# Swaps in a nanobody against holo-[acyl-carrier-protein] synthase

The nanobody covers a surface made of a helix near the target's N-terminus, a loop leading into another helix, and neighbouring strands with a tyrosine-bearing loop. The target is holo-[acyl-carrier-protein] synthase from Gammaproteobacteria.

Target sequence: MIGLGTDIIKTSRIEAALSRHGDRFVHRILSAGERVRYRPGDVHFLAKSFAAKEAVAKALGTGFREGIGWRHIIIERDTLGAPVVRLEGAAAKRLIKIGGKRVLLSIADEYDCALAHAAVV

Starting nanobody: QVQLQESGGGLVQPGGSLRLSCAASGFTIGRHSMSWVRQAPGEGREWVSSITGLLGLKYYADSVKGRFTIARDNVKNTLYLLMDSLKSDDTAVYYCAKYDSSRSGGDDGEYWGQGTQVTVSS

Folding the sequences together gives this model.
């Protein structure tokens, strides 16, 4: 295990971002492919995505610096519904640079928060 | 235990109005995003409208925007859909839904009532 990241976000902060920025917030954090699964007003979907991408960026050791952006970290689901991370652009390059092979991800939530853990292995 | 009970459907003429109600129990409606979805015979489910838990941000499908209004009453723990200028295309069973964040799969919300029939016919 090369890196580890965690993040927790309150759903109230996601609602505030939606109220203040509308669809610009959604488009900032979700790629076009991920937006296919997003329905307007699905606060928990956004909270889980936000926490997951923050956790992954932390596990890479940079956060959202050095050209790594929200849409370079793509959260997909396997056939059992488990989260799978796909990296693109600067995030993919960073993974290779630190000698990582992939990112493992786990997400949990309650009505008022989302929590994510990411590990570079 | 989460339960949702829709009511207020019926037969109306085109251009008519209806108010749907969704009585919720087992959770506090103002803490969760809630939605209305509908299903016409032989069709898949269609998302109609959503309201967010804390701030009450409201969203509408393009097909109903300007004609439908989502609302809630936190005291009665009840979600509403006010439908105006109804068209034959609005004929469907209407369900309210609570998003269940514990489930995978990204559905229209995870808990459903029995639905209420809306029929728009001349």
């Amino acid at each position: 295990m090369i890196g580890l990241g965690t993040d927790i976000i309150k759903t109230s902060r996601i609602e505030a971002a939606l109220s203040r920025h509308g669809d610009r917030f959604v488009h900032r954090i979700l790629s076009a492919g991920e937006r296919v699964r997003y329905r307007p007003g699905d606060v928990h979907f956004l909270a889980k995505s936000f926490a997951a991408k923050e956790a992954v960026a932390k596990a890479l050791g940079t956060g959202f610096r050095e050209g790594i952006g929200w849409r370079h970290i793509i959260i997909e689901r396997d056939t059992l519904g488990a989260p799978v991370v796909r990296l693109e652009g600067a995030a993919a390059k960073r993974l290779i640079k630190i000698g990582g092979k992939r990112v493992l991800l786990s997400i949990a939530d309650e009505y008022d928060c989302a929590l994510a853990h990411a590990a570079v292995v | 235990q989460v339960q949702l009970q829709e009511s207020g459907g019926g037969l109306v003429q085109p251009g008519g109005s209806l108010r749907l109600s969704c009585a919720a129990s087992g959770f506090t409606i103002g803490r969760h995003s809630m939605s209305w979805v509908r299903q016409a015979p032989g069709e898949g489910r269609e998302w109609v409208s959503s309201i967010t838990g804390l701030l009450g941000l409201k969203y509408y499908a393009d097909s109903v925007k300007g004609r439908f209004t989502i609302a809630r009453d936190n005291v009665k723990n009840t979600l509403y859909l006010l439908m105006d200028s109804l068209k034959s295309d609005d004929t469907a069973v209407y369900y309210c839904a609570k998003y269940d964040s514990s489930r995978s799969g990204g559905d229209d919300g995870e808990y459903w009532g029995q639905g209420t029939q809306v029929t728009v016919s001349s």

Numbering is sequential along each chain and follows no antibody scheme. However plausible they look, all structures and binding effects here are predictions, not measurements.

## Trial 1: Ser50 to Ile

Ser50, in the binder's CDR2, hydrogen-bonds to the backbone of target Pro40. What the swap to Ile does to predicted binding is leave it about as is, and the starting design remains the running best.

Ile50 gives up that bond and rests against target Gly41. The pose shifts: binder Ser33 and Thr52 lose their contacts with Gly41, while binder Tyr99 leaves target Arg39 for His44 and hydrogen bonds to Lys48 and Asp109. Gains and losses may cancel.

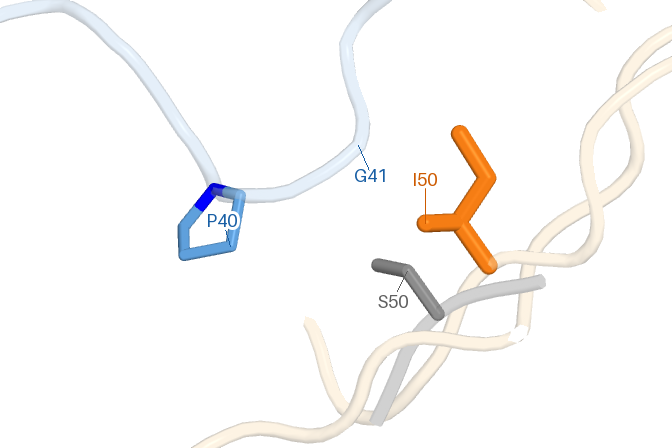
Ser50 to Ile beside target Pro40 and Gly41, with the old side chain gray, the new one orange and target residues blue. These views use one predicted model apiece and draw its polar contacts as dashes; the text counts only contacts that most of the models share.

## Trial 2: Gly53 to His and Tyr59 to Val

In CDR2, the Gly53 backbone hydrogen-bonds to target Glu15, and Tyr59 lies against target Pro40 and Gly41. Introducing both swaps decreases predicted affinity, so neither is kept.

His53 reaches target Val43, His44 and Tyr111, bonding to the Tyr111 backbone, while Val59 only grazes target Gly41. Losing the ring's cover over the loop may be the cost, though neither swap is isolated.

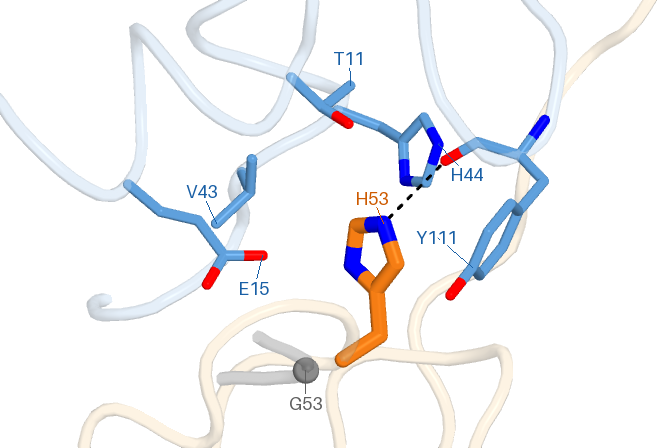
Gly53 to His among target Glu15, Val43, His44 and Tyr111.

## Trial 3: Arg31 to Trp and Tyr59 to Val

Arg31 in CDR1 leans on target Tyr111, and Tyr59 covers target Pro40 and Gly41. Introduced into the binder, the pair gives a computed affinity that is severely compromised, and it is dropped.

Trp31 still meets Tyr111, but Val59 hardly reaches the loop, and binder Leu54 loses target Ser12. Both weakened designs share Val59, which suggests valine is too short here. Trp31 may add to the loss.

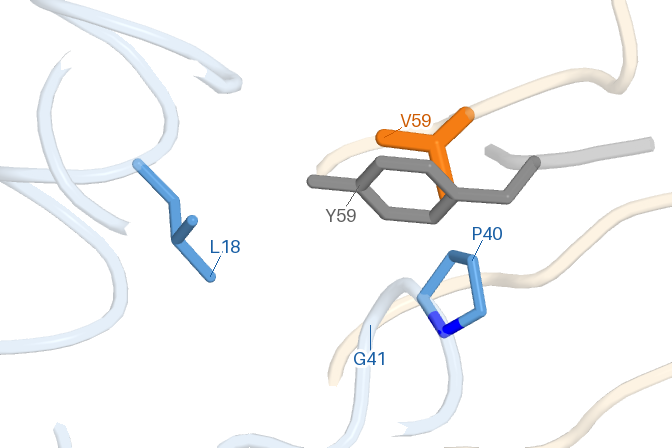
Tyr59 to Val near target Leu18, Pro40 and Gly41.

## Trial 4: Gly53 to Tyr and Gly109 to Asp

Gly53 bonds through its backbone to target Glu15, while Gly109 in CDR3 has no lasting target contact. The modelled effect of these swaps is to leave binding much the same, and the running best stands.

Tyr53 touches and hydrogen-bonds to target Thr11, and Asp109 finds no steady partner. Position 53 seems to have room for a ring without obviously profiting from one.

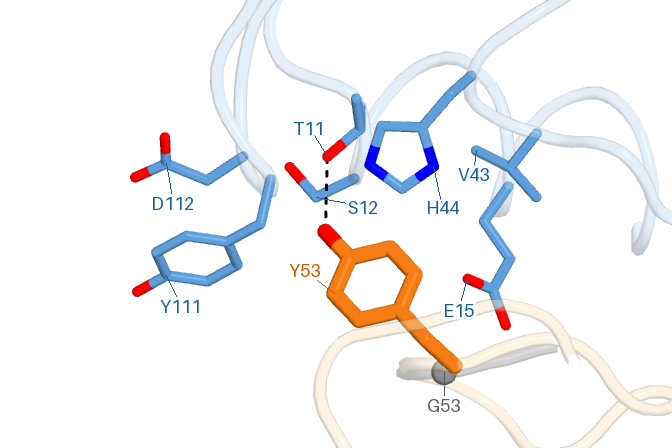
Gly53 to Tyr with target Thr11, Glu15 and their neighbours.

## Trial 5: Tyr99 to Val

Tyr99 in CDR3 sits against target Arg39 and Asp42. Introducing Val leaves predicted affinity essentially unchanged, and the swap is not carried forward.

Val99 makes no consistent target contact, so the tyrosine's packing probably contributes little on balance.

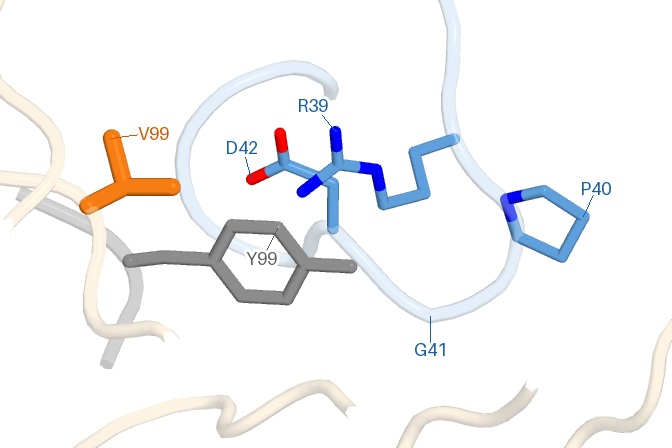
Tyr99 to Val beside the target loop from Arg39 to Asp42.

## Trial 6: Leu55 to Glu

Leu55 in CDR2 rests on target Glu15 and hydrogen-bonds to it through the backbone. Placed here, Glu gives an expected affinity that is compromised, so Leu stays.

The backbone bond and the packing survive, but two negative charges now sit close together. Repulsion from Glu15, perhaps with the loss of leucine's nonpolar bulk, is the likely cause.

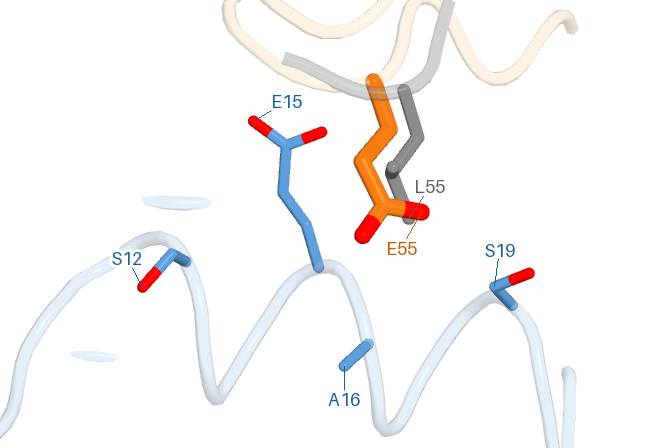
Leu55 to Glu near target Ser12, Glu15, Ala16 and Ser19.

## Trial 7: Arg31 to Tyr and Leu57 to Thr

Arg31 contacts target Tyr111, and Leu57 in CDR2 lies on Leu18 and Ser19 of the target helix. What these swaps do to predicted binding is weaken it greatly, and both are discarded.

The variant cannot be placed reliably on the target, so its contacts are unknown. A smaller, polar threonine might lose the hydrophobic contact with Leu18, but Tyr31 could also be responsible.

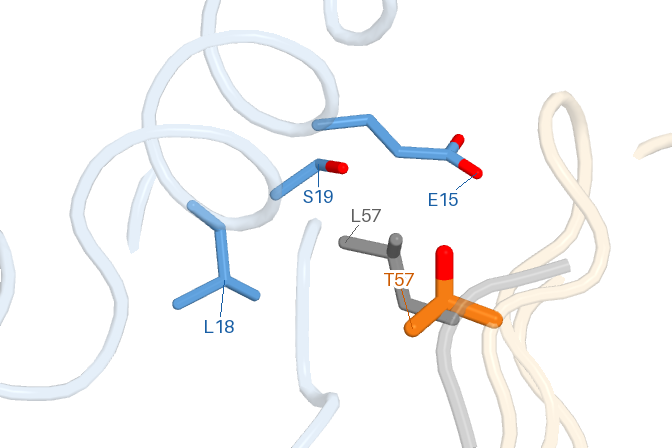
Leu57 to Thr with target Glu15, Leu18 and Ser19.

## Trial 8: Arg31 to Asn

Arg31, which rests against target Tyr111, now changes alone. Introducing Asn leaves computed affinity about where it was, with no change of running best.

Asn31 keeps the Tyr111 contact, and the backbone of binder Gly105 gains a hydrogen bond to target Arg77. Arginine's length and charge appear dispensable here.

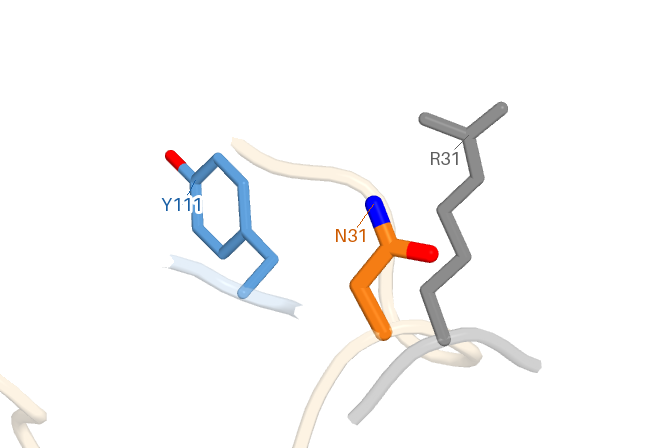
Arg31 to Asn next to target Tyr111.

## Trial 9: Asp107 to Tyr

Asp107 in CDR3 has no steady partner on the target. Introduced here, Tyr gives a predicted affinity that is roughly conserved, and it is not adopted.

Tyr107 settles against target Leu80, Gly81 and Ala82. The added contact brings no evident benefit, perhaps because holding a flexible loop in place has its own cost.

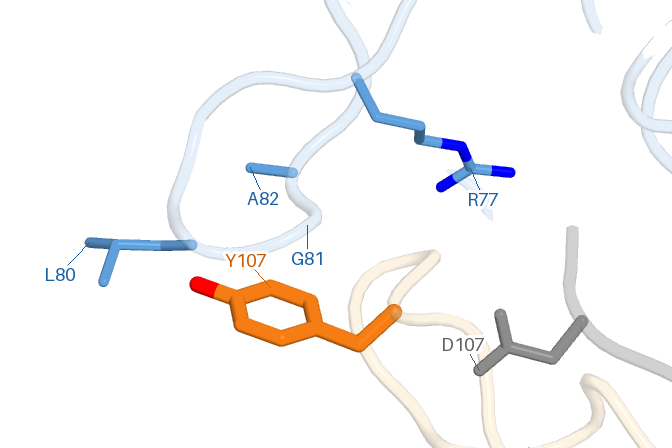
Asp107 to Tyr near target Arg77, Leu80, Gly81 and Ala82, with the old binder laid onto the new pose.

## Trial 10: Thr52 to Asp

Thr52 in CDR2 hydrogen-bonds to target Glu15 and nestles among Glu15, Gly41 and Val43. The predicted effect of Asp is to weaken binding sharply, so Thr stays.

No trustworthy pose emerges. A carboxylate would probably repel Glu15, and it cannot donate a hydrogen bond as threonine's hydroxyl does.

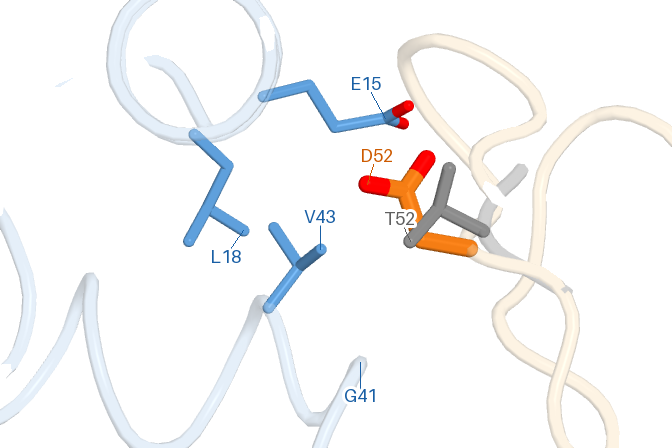
Thr52 to Asp among target Glu15, Leu18, Gly41 and Val43, with the variant laid onto the earlier design's pose.

## Trial 11: Leu54 to His and Ser102 to Arg

Leu54 in CDR2 touches target Ser12 and makes a backbone hydrogen bond to Glu15, while Ser102 in CDR3 brushes target Asp109. Introducing the pair leaves modelled affinity about the same, and neither swap is kept.

His54 retains both interactions and also leans on Glu15, whereas Arg102 has no stable contact. Position 54 may be tolerant because its hydrogen bond comes from the backbone.

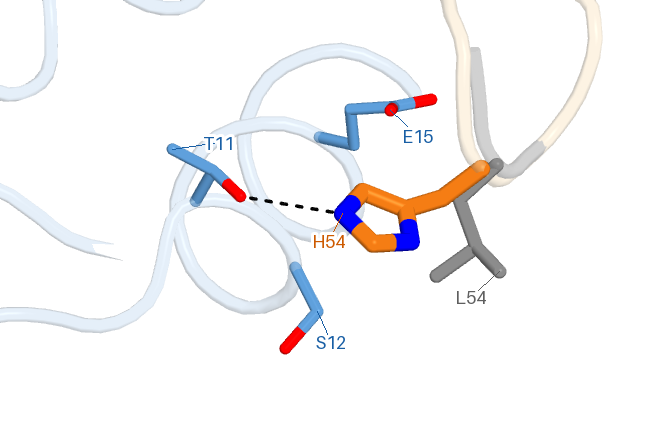
Leu54 to His beside target Thr11, Ser12 and Glu15.

## Trial 12: Gly53 to Phe and Arg103 to Lys

Gly53 has its backbone bond to target Glu15, and Arg103 in CDR3 skims target Lys48. Together the swaps give an expected affinity that is largely conserved, so the starting design is still the running best.

Phe53 lies against target Thr11, Val43 and His44, and Lys103 holds no steady contact. As with Tyr53, the ring seems to be accommodated with little net gain.

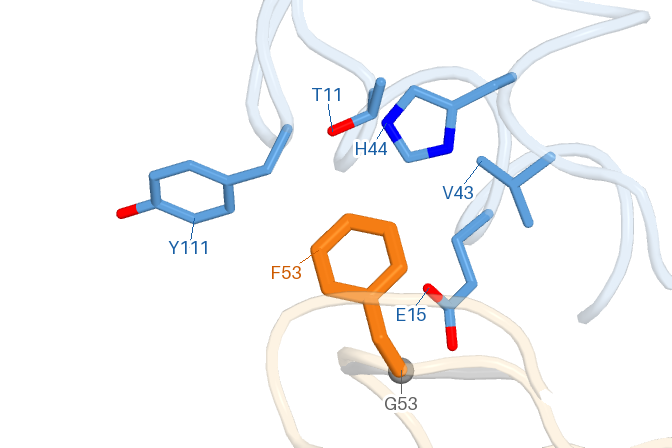
Gly53 to Phe among target Thr11, Glu15, Val43 and His44.

## Trial 13: Glu110 to Asp

Glu110 in CDR3 makes no persistent contact with the target. What shortening it to Asp does to predicted binding is strengthen it, and this variant becomes the running best.

Asp110 has no steady target partner in this design either, so the contacts do not explain the gain.

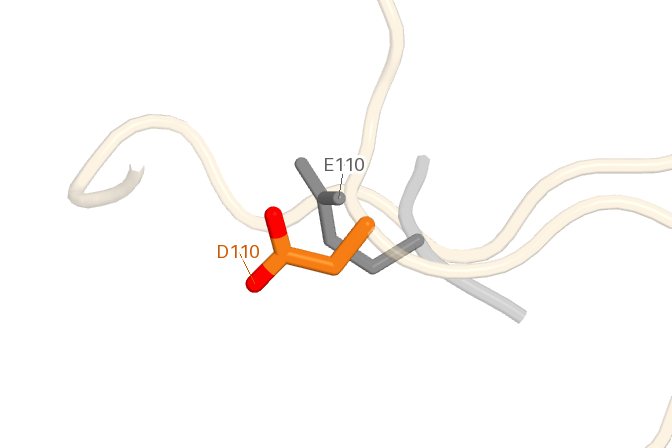
Glu110 to Asp, with no target residue close enough to draw.

## Trial 14: His32 to Tyr and Gly56 to Lys

His32 in CDR1 rests on target Tyr111, and Gly56 in CDR2 grazes target Glu15. Introducing both swaps increases computed affinity, and they join Asp110 in the running best.

Tyr32 keeps the Tyr111 contact, and Lys56 still only brushes Glu15. A larger ring may pack better, or lysine may attract the nearby acid, but their contributions cannot be separated.

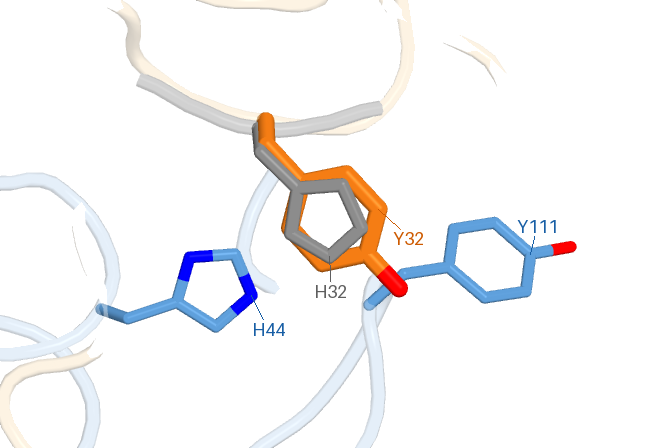
His32 to Tyr beside target His44 and Tyr111.

## Trial 15: Tyr99 to Arg and Gly106 to Leu

In CDR3, Tyr99 contacts target Arg39 and Asp42, while Gly106 has no regular partner. Introduced together, the swaps give a predicted affinity that is improved, and both enter the running best.

Arg99 forms a salt bridge with Asp42, although it also lies against the similarly charged Arg39. Leu106 lightly touches target Lys48, Ile75, Arg77, Pro83 and Ile107. The pose shifts, bringing binder Trp47 onto Arg39 and costing binder Ser101 a backbone bond to Lys48. Since Val99 makes little difference, the new charge pair is a plausible source of the gain, but Leu106 or the shift may share in it.

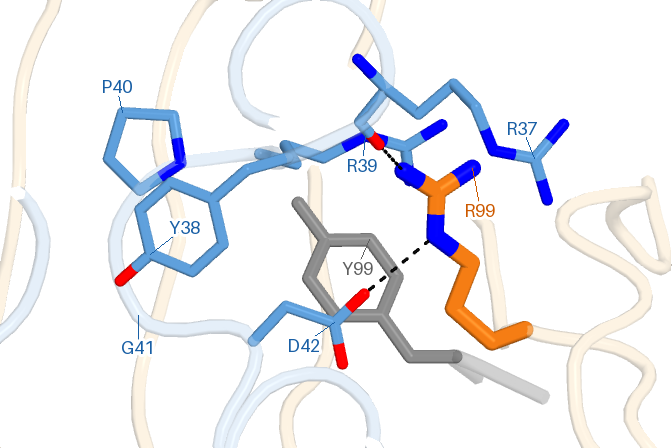
Tyr99 to Arg along target residues Arg37 to Asp42.

## Trial 16: Ser50 to Asn

Ser50 hydrogen-bonds to the backbone of target Pro40. What Asn does to modelled binding is weaken it, so Ser is retained.

Asn50 keeps that bond, and binder Asp107 gains contact with target Arg37. The contacts leave the loss unexplained, and size alone is a poor explanation because Ile is tolerated in the starting design.

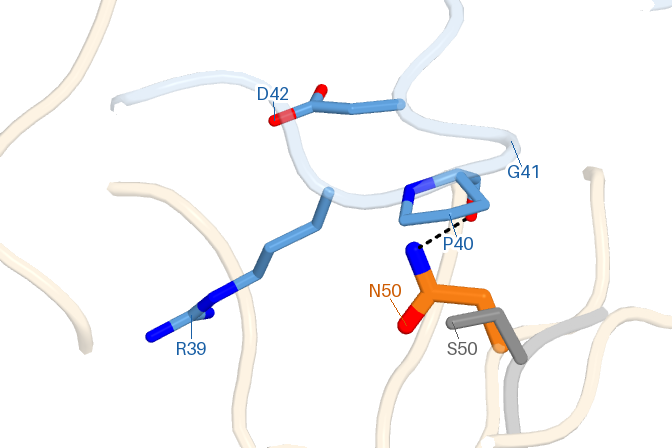
Ser50 to Asn beside target Arg39, Pro40, Gly41 and Asp42.

## Trial 17: Tyr59 to Pro and Ser101 to Thr

Tyr59 covers target Pro40 and Gly41, and Ser101 in CDR3 hydrogen-bonds to target Asp109. Introducing these swaps greatly decreases predicted affinity, and the running best stands.

Pro59 reaches only Pro40, and Thr101 merely grazes Asp109, while binder Asp107 picks up target Arg37. The loss fits the earlier trials that remove the Tyr59 ring, though backbone strain from proline or the missing hydrogen bond could contribute.

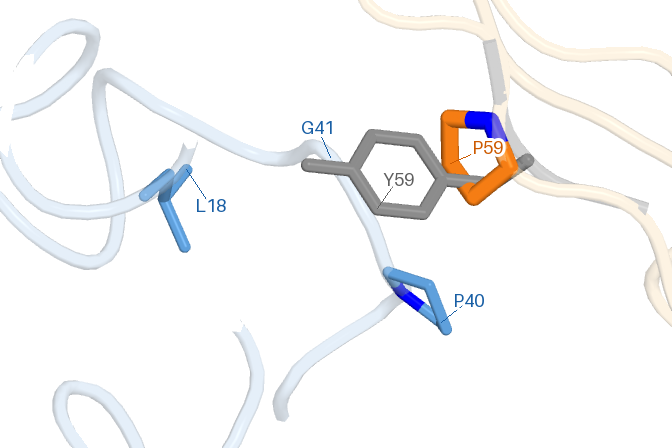
Tyr59 to Pro near target Leu18, Pro40 and Gly41.

## Trial 18: Leu55 to Ala and Gly105 to Tyr

Leu55 lies against target Glu15 and bonds to it through the backbone, while Gly105 in CDR3 skims target Lys48 and Ile107. In the binder, the pair gives a computed affinity that is compromised, and it is not kept.

Ala55 preserves both Glu15 interactions, but binder Thr52 no longer packs against that residue. Tyr105 meets target Ala82, Pro83 and Ile107. Leucine's bulk may help seat CDR2 around Glu15, although a cost from Tyr105 cannot be excluded.

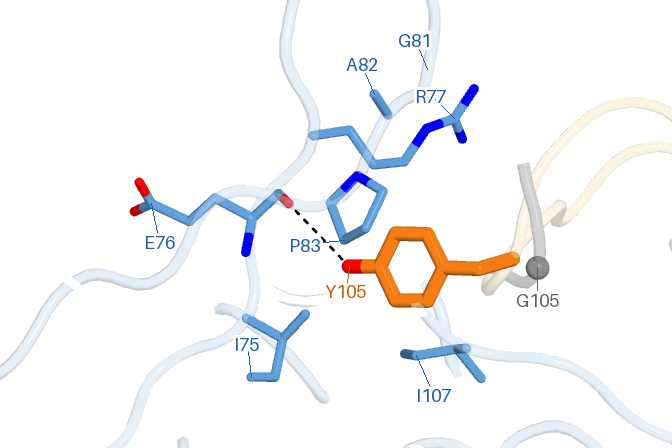
Gly105 to Tyr with target Ala82, Pro83, Ile107 and their neighbours.

## The overall best design

The best design comes from trial 15 and carries His32 to Tyr, Gly56 to Lys, Tyr99 to Arg, Gly106 to Leu and Glu110 to Asp.

Final sequence: QVQLQESGGGLVQPGGSLRLSCAASGFTIGRYSMSWVRQAPGEGREWVSSITGLLKLKYYADSVKGRFTIARDNVKNTLYLLMDSLKSDDTAVYYCAKRDSSRSGLDDGDYWGQGTQVTVSS

It is predicted to bind far better than the start, and its interface is modelled with confidence. In this complex, binder Asp110 forms a salt bridge with target Arg39, which may ease that residue's closeness to binder Arg99. Binder Asp107 pairs with target Arg77.

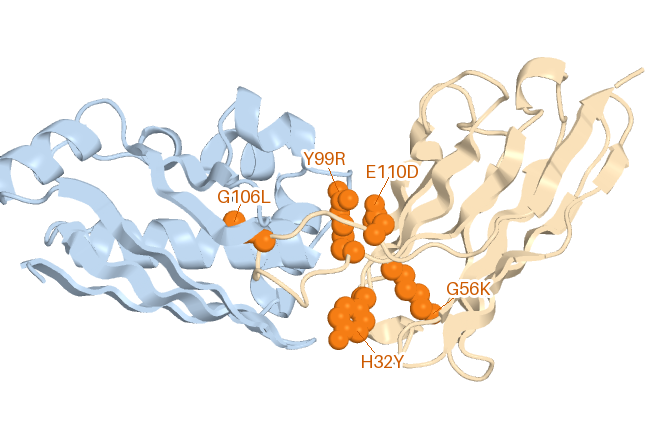
The whole final complex, with the target pale blue, the binder pale orange and side chains that differ from the start as orange spheres.

## What this target wants from a binder

At the target helix, the predictions favor a CDR2 that surrounds Glu15 with hydrogen-bond donors: Thr52 and the backbone at binder positions 54 and 55. They favor leucine at 55 and, less certainly, at 57, which faces target Leu18.

Over target Pro40 and Gly41, they favor keeping binder Tyr59, though it is only ever replaced alongside another swap. The best design meets target Asp42 and Arg39 with the opposite charges of Arg99 and Asp110, and target Tyr111 with the ring of Tyr32. Arg99 is supported only together with Leu106, and Tyr32 only together with Lys56. Extra aromatic contacts from binder positions 53 and 107 bring no clear predicted gain.

The predictions argue against Asn at binder position 50, short side chains at 59 and, most clearly, acidic side chains at 52 or 55, next to the target's Glu15.